Designing a minibinder against Acinetobacter TusB

The starting design is a 63-residue minibinder that lays two helices against the sulfurtransferase complex subunit TusB from Acinetobacter. All structures and binding outcomes here are computed, not measured.

Target sequence: MKSNQTLYLVQSTYAHTDAALNKLLQIHTMHDAIILMGDSVLFAEDQRLMHLENIYILENDAEILVSNLPTHIQCIHYAQFADLILNFTRSISLK

Starting binder: SRLRARRRAREAARDGLFAVLNEIVAPYREAVRELEAQGGSDEAIEEEREEAKNELVEFFESL

Here is the predicted structure of the unmutated complex.
Amino acid sequence: MKSNQTLYLVQSTYAHTDAALNKLLQIHTMHDAIILMGDSVLFAEDQRLMHLENIYILENDAEILVSNLPTHIQCIHYAQFADLILNFTRSISLK
Amino acid sequence: SRLRARRRAREAARDGLFAVLNEIVAPYREAVRELEAQGGSDEAIEEEREEAKNELVEFFESL
Repeated sequence: MKSNQTLYLVQSTYAHTDAALNKLLQIHTMHDAIILMGDSVLFAEDQRLMHLENIYILENDAEILVSNLPTHIQCIHYAQFADLILNFTRSISLK
Repeated sequence: SRLRARRRAREAARDGLFAVLNEIVAPYREAVRELEAQGGSDEAIEEEREEAKNELVEFFESL
């Protein structure tokens, strides 16, 4: 039996990502997944993410990062992103 | 102006990302629910998944 599993698309601008991460922490469960997109990838090393699992960044978006990714974040291609979308029971955009 | 128009086009495409994902995924999820209700094979379900995956990847590559 599969519970609801949510894929969170963090699509916030850089200025709005702090609020988006605070909201994510309030609603995220351990079975959910998170993908940081666009400018929100600059928050990859944010302390709020350090104890969360199932965190992803698209390879194309990762190009703007200055530092290496934390070991608990996976860099993925479009085919893997498609698999995430199809594997989860719903997707929610956080802007 | 040409740079500004490009930026606006990219912003519009990203703003619509979620809507396009839902347009591709909703038919897939409905098809799978129908197959499961009818006792459809795992192979039929995988075929639906592969089609949806191809559509998603094609969309992403168009961005």

The binder's second helix runs along the target helix spanning Tyr78 to Asn87, making nonpolar contacts and salt bridges. Its first helix reaches target Met37 and the stretch from Ile85 to Ser93. Each round mutates the parent sequence, meaning the best binder so far.

1. Problem: Tyrosine 28, in the first helix, rests against target Leu86. Does mutating it to isoleucine reduce predicted affinity? Solution: Yes, sharply, so the parent stays. Ile28 only grazes Leu86, and the binder shifts, gaining some contacts but losing those with target Met37, Ser91 and Ile92. The shorter side chain may be unable to support the original pose.

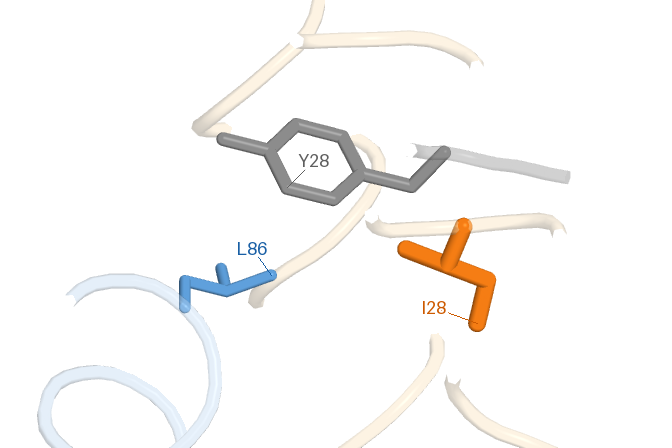
Tyrosine 28 to isoleucine beside target Leu86, with the old side chain gray, the new one orange and the target blue. Here and below, any dashes link polar atoms that lie close in one sampled model; some don't hold up in repeat predictions, and the text doesn't count them.

2. Problem: Arginine 29, in the first helix, hydrogen-bonds to the backbone of target Ile85 and Phe88 and touches Thr89. How should arginine 29 to leucine rank against the parent? Solution: Below it in predicted binding. Leu29 makes no lasting target contact, probably because it is shorter and its side chain cannot donate hydrogen bonds.

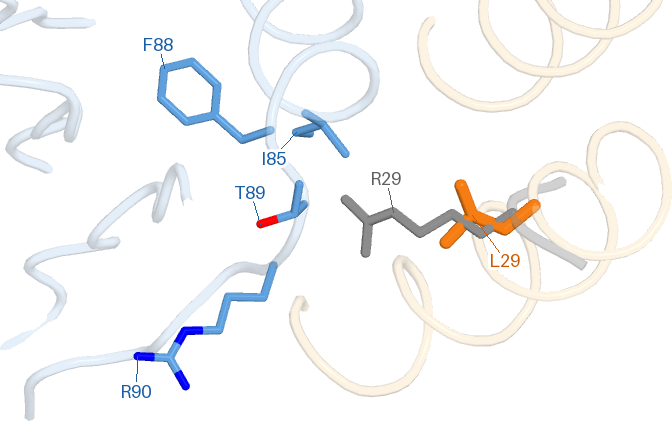
Arginine 29 to leucine, with target Ile85, Phe88 and Thr89.

3. Problem: Arginine 49, in the second helix, forms a salt bridge with target Asp83, hydrogen-bonds to Asn87 and touches Leu86. What affinity change is expected for arginine 49 to tryptophan? Solution: A large predicted decrease. Trp49 keeps only Leu86, and binder Tyr28 and Glu61 lose their contacts. Nonpolar bulk appears to be a poor substitute for the polar links.

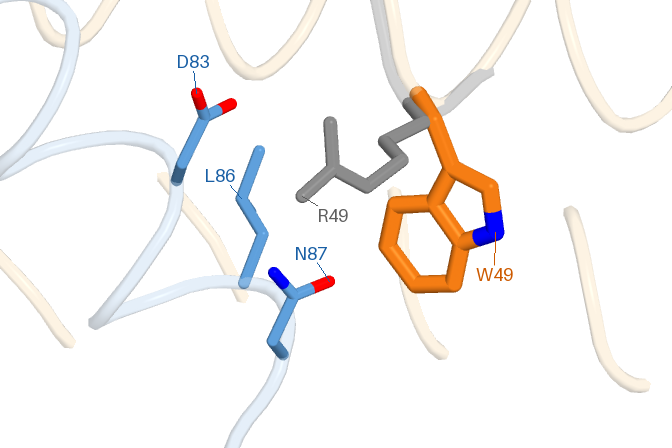
Arginine 49 to tryptophan, with target Asp83, Leu86 and Asn87.

4. Problem: Binder Arg29 bonds to the target backbone, while Lys53, in the second helix, touches target Ala79 and pairs with Asp83. Does mutating both arginine 29 and lysine 53 to tyrosine reduce modelled affinity? Solution: No, it seems steady, and the parent is retained. Tyr29 hydrogen-bonds to target Ser91 and the Ile85 backbone, and Tyr53 lies against target Ala82, Asp83 and Leu86. These contacts may offset the loss of the salt bridge and of binder Phe18's packing.

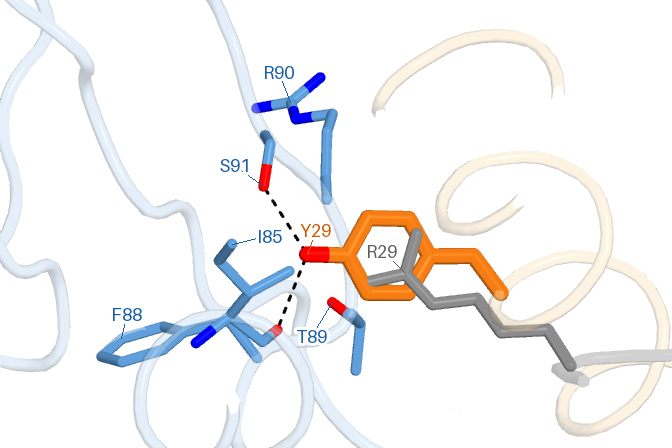
Arginine 29 to tyrosine, with target Ile85 and Phe88 through Ser91.

5. Problem: Binder Arg29 holds the target backbone, whereas nearby Arg33 has no stable target contact. Where should arginine 29 to leucine with arginine 33 to alanine rank? Solution: Below the parent in computed binding. Neither new residue engages the target, and binder Phe18 leaves target Ile92. As in round 2, the missing hydrogen bonds may be explanation enough.

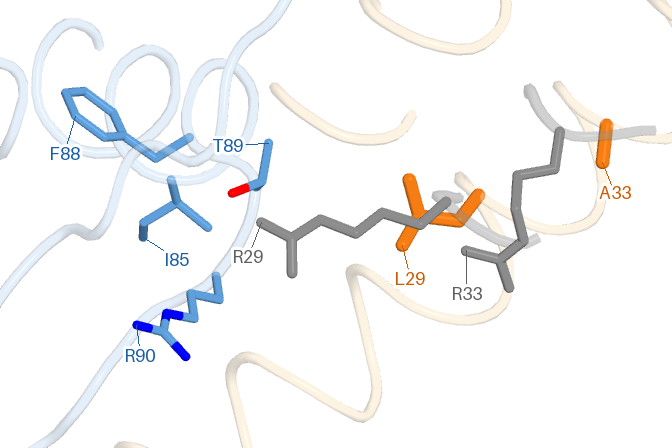
Arginine 29 to leucine and arginine 33 to alanine, with target Ile85, Phe88 and Thr89.

6. Problem: Phenylalanine 60, in the second helix, nestles among target Tyr78, Phe81, Ala82 and Ile85. What is expected of phenylalanine 60 to aspartate? Solution: A steep fall in predicted affinity. The variant cannot be placed reliably on the target, so its contacts are unknown. Burying a charge in this hydrophobic patch is probably costly.

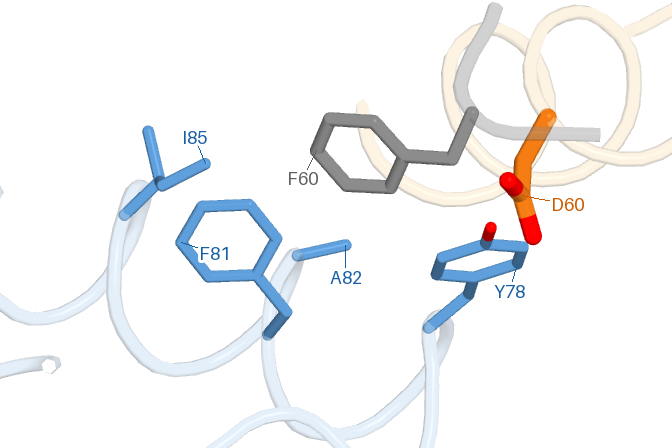
Phenylalanine 60 to aspartate, overlaid on the parent's pose, with target Tyr78, Phe81, Ala82 and Ile85.

7. Problem: Binder Arg29 bonds to the target backbone, and Lys53 pairs with target Asp83. Does arginine 29 to glutamate with lysine 53 to arginine weaken predicted binding? Solution: Yes, greatly. Arg53 keeps the salt bridge but loses target Ala79, and Glu29 pairs with target Lys2. Glutamate cannot donate hydrogen bonds to backbone carbonyls, a plausible cause, although neither mutation is tested alone.

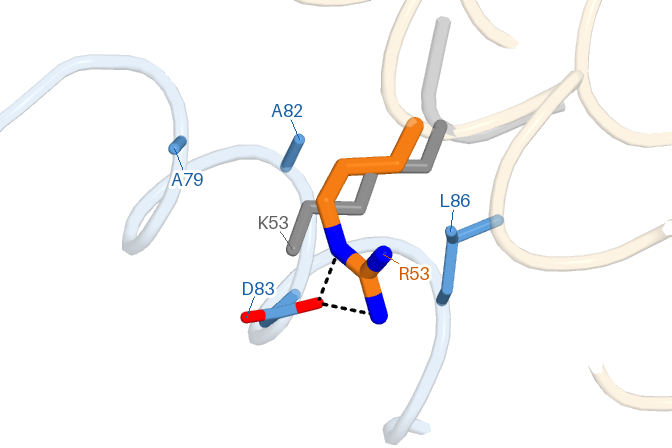
Lysine 53 to arginine, with target Ala79 and Asp83.

8. Problem: In the binder's first helix, Leu17 touches target Met37, and Arg29 bonds to target Ile85 and Phe88. How should leucine 17 to methionine with arginine 29 to tyrosine rank? Solution: Below the parent in modelled binding. Met17 still meets Met37, while Tyr29 keeps only the bond to Phe88. Tyrosine engages less of the target than in round 4, which may matter, but either mutation could be responsible.

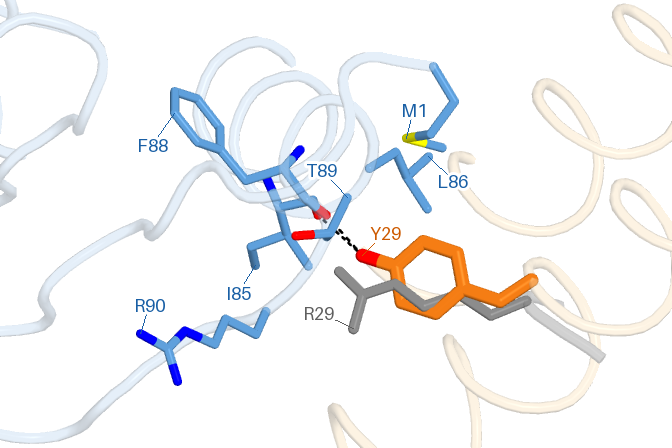
Arginine 29 to tyrosine, with target Ile85, Phe88 and Thr89.

9. Problem: Binder Phe60 fills the hydrophobic patch, and its neighbor Glu61 touches target Tyr78. What affinity change is expected from mutating both phenylalanine 60 and glutamate 61 to leucine? Solution: None to speak of is predicted, so the parent stays. Both leucines meet Tyr78, and binder Leu60 and Leu21 contact target Phe81. A smaller nonpolar residue seems adequate at position 60, at least in this pairing.

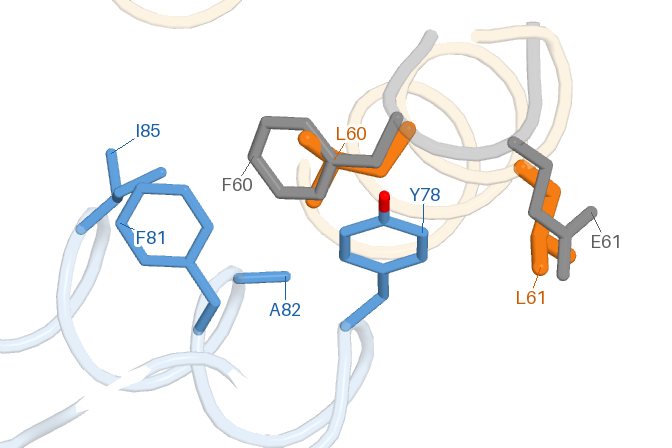
Phenylalanine 60 and glutamate 61 to leucine, with target Tyr78 and Phe81.

10. Problem: Binder Asp15, in the first helix, brushes target Lys95, while Arg49 links target Asp83 and Asn87. Does aspartate 15 to glycine with arginine 49 to leucine lower predicted affinity? Solution: Yes, by a wide margin. Gly15 has no lasting contact, and Leu49 merely skims target Leu86. The lost polar links are a likely cause, echoing round 3, though glycine may also loosen the helix.

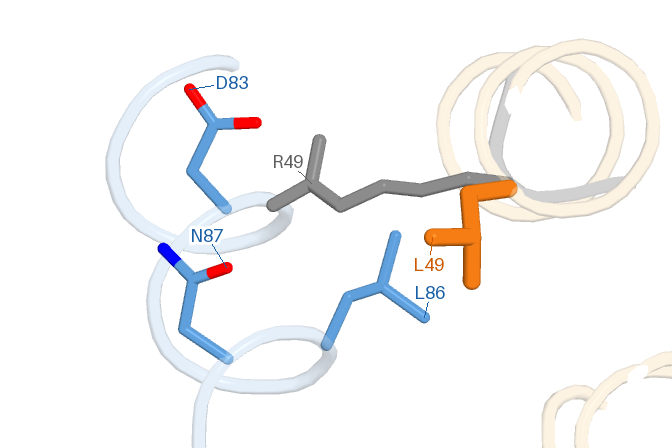
Arginine 49 to leucine, with target Asp83, Leu86 and Asn87.

11. Problem: Binder Arg29 reaches target Ile85, Phe88 and Thr89. Where should arginine 29 to alanine rank? Solution: Below the parent in predicted binding. Ala29 has no steady partner, and binder Phe18 slips off target Ile92 and Ser93. Alanine fares like leucine, suggesting that this parent depends on the backbone hydrogen bonds.

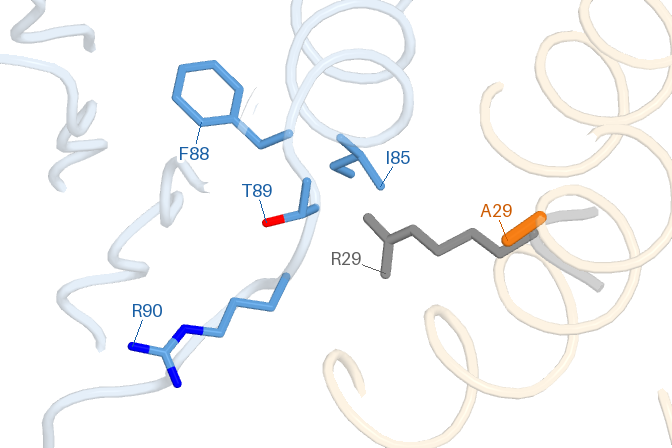
Arginine 29 to alanine, with target Ile85, Phe88 and Thr89.

12. Problem: In the binder's first helix, Arg14 has no stable target contact, and Phe18 lies on the target strand from Ser91 to Ser93. What is expected of arginine 14 to tyrosine with phenylalanine 18 to leucine? Solution: Predicted affinity increases, and this variant becomes the parent sequence. Tyr14 contacts target Met37, hydrogen-bonds to Asp61 and makes a backbone hydrogen bond with Gln11. Leu18 keeps target Ser91 and Ser93, and binder Asp15 gains a salt bridge with target Lys95. Tyrosine's ring and hydroxyl plausibly suit this mixed surface, but the gain belongs to the pair.

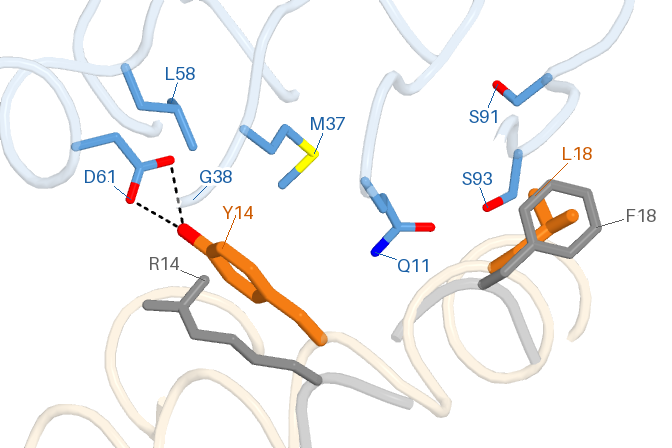
Arginine 14 to tyrosine and phenylalanine 18 to leucine, with target Gln11, Met37, Asp61, Ser91 and Ser93.

13. Problem: Binder Arg29 now also bonds to the backbone of target Thr89, and Arg49 still links target Asp83 and Asn87. Does mutating arginines 29 and 49 to leucine reduce computed affinity? Solution: Yes, it seems to decrease, so neither mutation is kept. Leu29 disengages and Leu49 scarcely reaches target Leu86, presumably because leucine cannot replace the polar interactions.

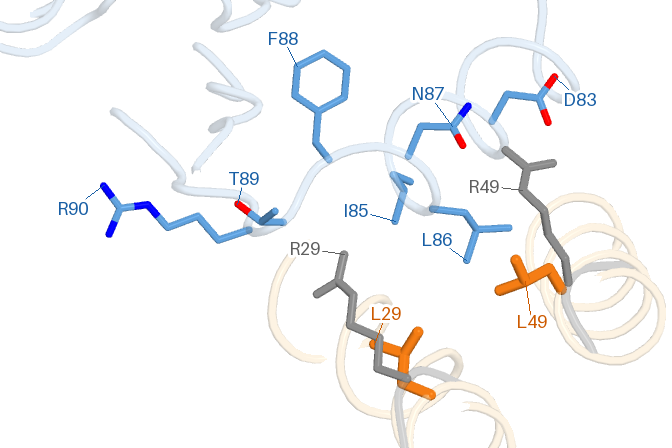
Arginines 29 and 49 to leucine, with target Asp83 and Ile85 through Arg90.

14. Problem: Arginine 7, early in the first helix, only grazes target Ile64. How should arginine 7 to histidine rank? Solution: Above the parent in predicted binding, so it is carried forward. His7 sits against target Gly38 and Ile64 and hydrogen-bonds to Asp39. Binder Leu3 now reaches target Ile64, and binder Arg10 bonds to the backbone of target Asn60. The compact ring may let this end of the helix settle closer.

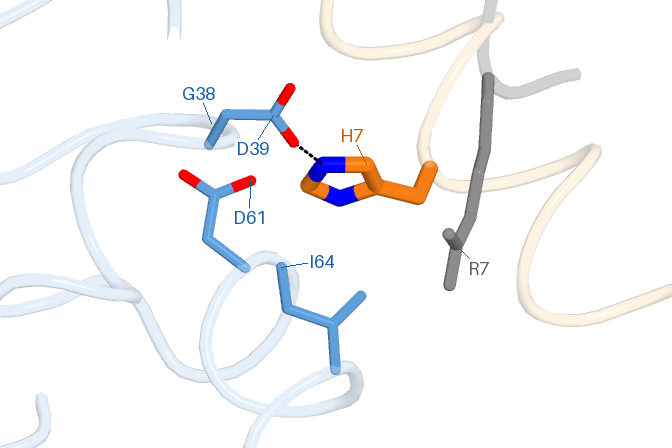
Arginine 7 to histidine, with target Gly38, Asp39 and Ile64.

15. Problem: Binder Phe60 still sits among target Tyr78, Phe81, Ala82 and Ile85. What affinity change is expected for phenylalanine 60 to tryptophan? Solution: A large predicted drop. Trp60 keeps the aromatic partners and reaches target Met37 but loses Ala82 and Ile85, while binder Leu3 leaves target Ile64. The larger ring probably fits the patch poorly.

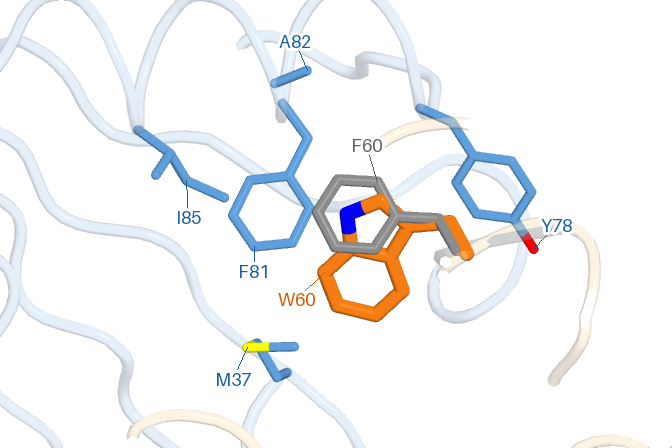
Phenylalanine 60 to tryptophan, with target Met37, Tyr78, Phe81, Ala82 and Ile85.

16. Problem: Binder Asp15 pairs with target Lys95, while Glu36, in the same helix, has no steady target partner. Does aspartate 15 to glycine with glutamate 36 to arginine reduce predicted affinity? Solution: No, it seems unchanged, and the parent stays. Gly15 makes a backbone hydrogen bond with Lys95, and Arg36 stays off the target. The salt bridge looks dispensable, which points to position 49 as the trouble in round 10.

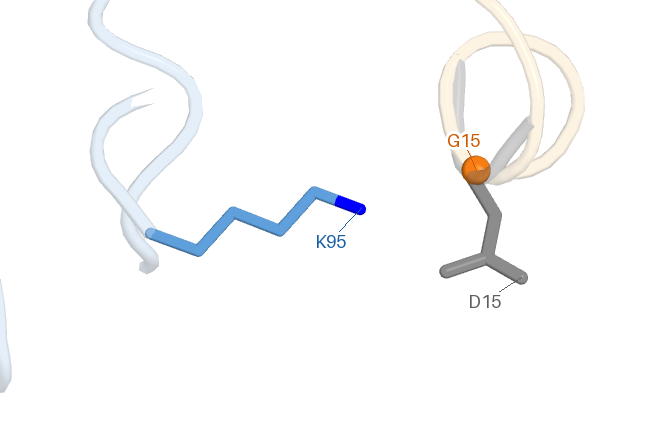
Aspartate 15 to glycine, with target Lys95.

17. Problem: In the binder's first helix, Val20 has no lasting target contact, and Arg29 bonds to the target backbone. Where should valine 20 to glutamate with arginine 29 to leucine rank? Solution: About level in modelled binding, so the parent is retained. Neither new residue engages the target, and the contacts do not explain why losing Arg29 is tolerated here. The more extensive interface or Glu20 may compensate.

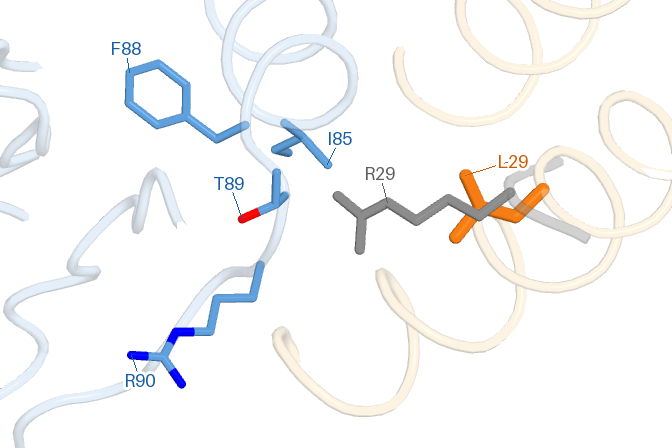
Arginine 29 to leucine, with target Ile85, Phe88 and Thr89.

18. Problem: Glutamate 51, in the second helix, has no stable target contact. What is expected of glutamate 51 to methionine? Solution: No real change in predicted affinity, and the parent stays. Met51 also lies outside the interface, which probably explains the result.

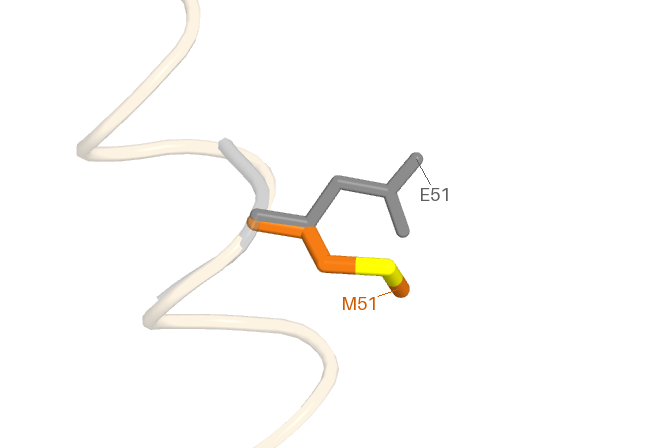
Glutamate 51 to methionine, with no target residue near enough to draw.

The best design comes from round 14 and carries arginine 7 to histidine, arginine 14 to tyrosine and phenylalanine 18 to leucine. Its interface is confidently modelled, and its predicted binding ranks far above that of the start.

Final binder: SRLRARHRAREAAYDGLLAVLNEIVAPYREAVRELEAQGGSDEAIEEEREEAKNELVEFFESL

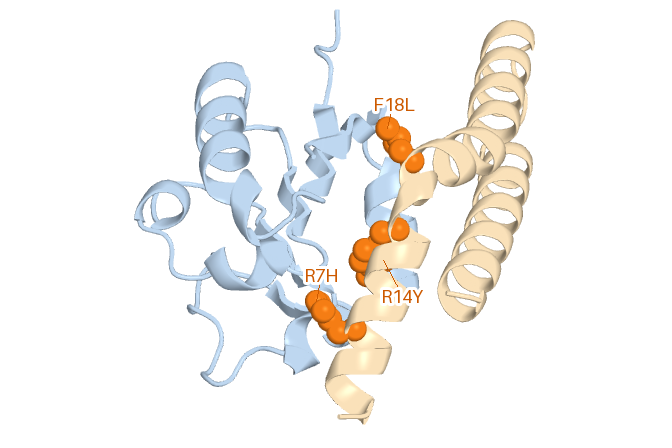
The final complex, with the target pale blue, the binder pale orange and the mutated side chains as orange spheres.

The predictions favor a second helix with a moderately sized hydrophobic residue at binder position 60, facing target Tyr78 and Phe81. Phenylalanine serves, as does leucine alongside Leu61. Binder Leu21, Tyr28 and Leu56 extend the nonpolar contact over target Ile85 and Leu86, and arginine is preferred at position 49 for its links to target Asp83 and Asn87.

On the first helix, they favor histidine at position 7, near target Asp39 and Ile64, and Tyr14 together with Leu18. Arginine at position 29 is the safest partner for the target backbone, although some combinations tolerate its loss. They disfavor aspartate or tryptophan at binder position 60, nonpolar replacements at 49, isoleucine at 28 and probably glutamate at 29.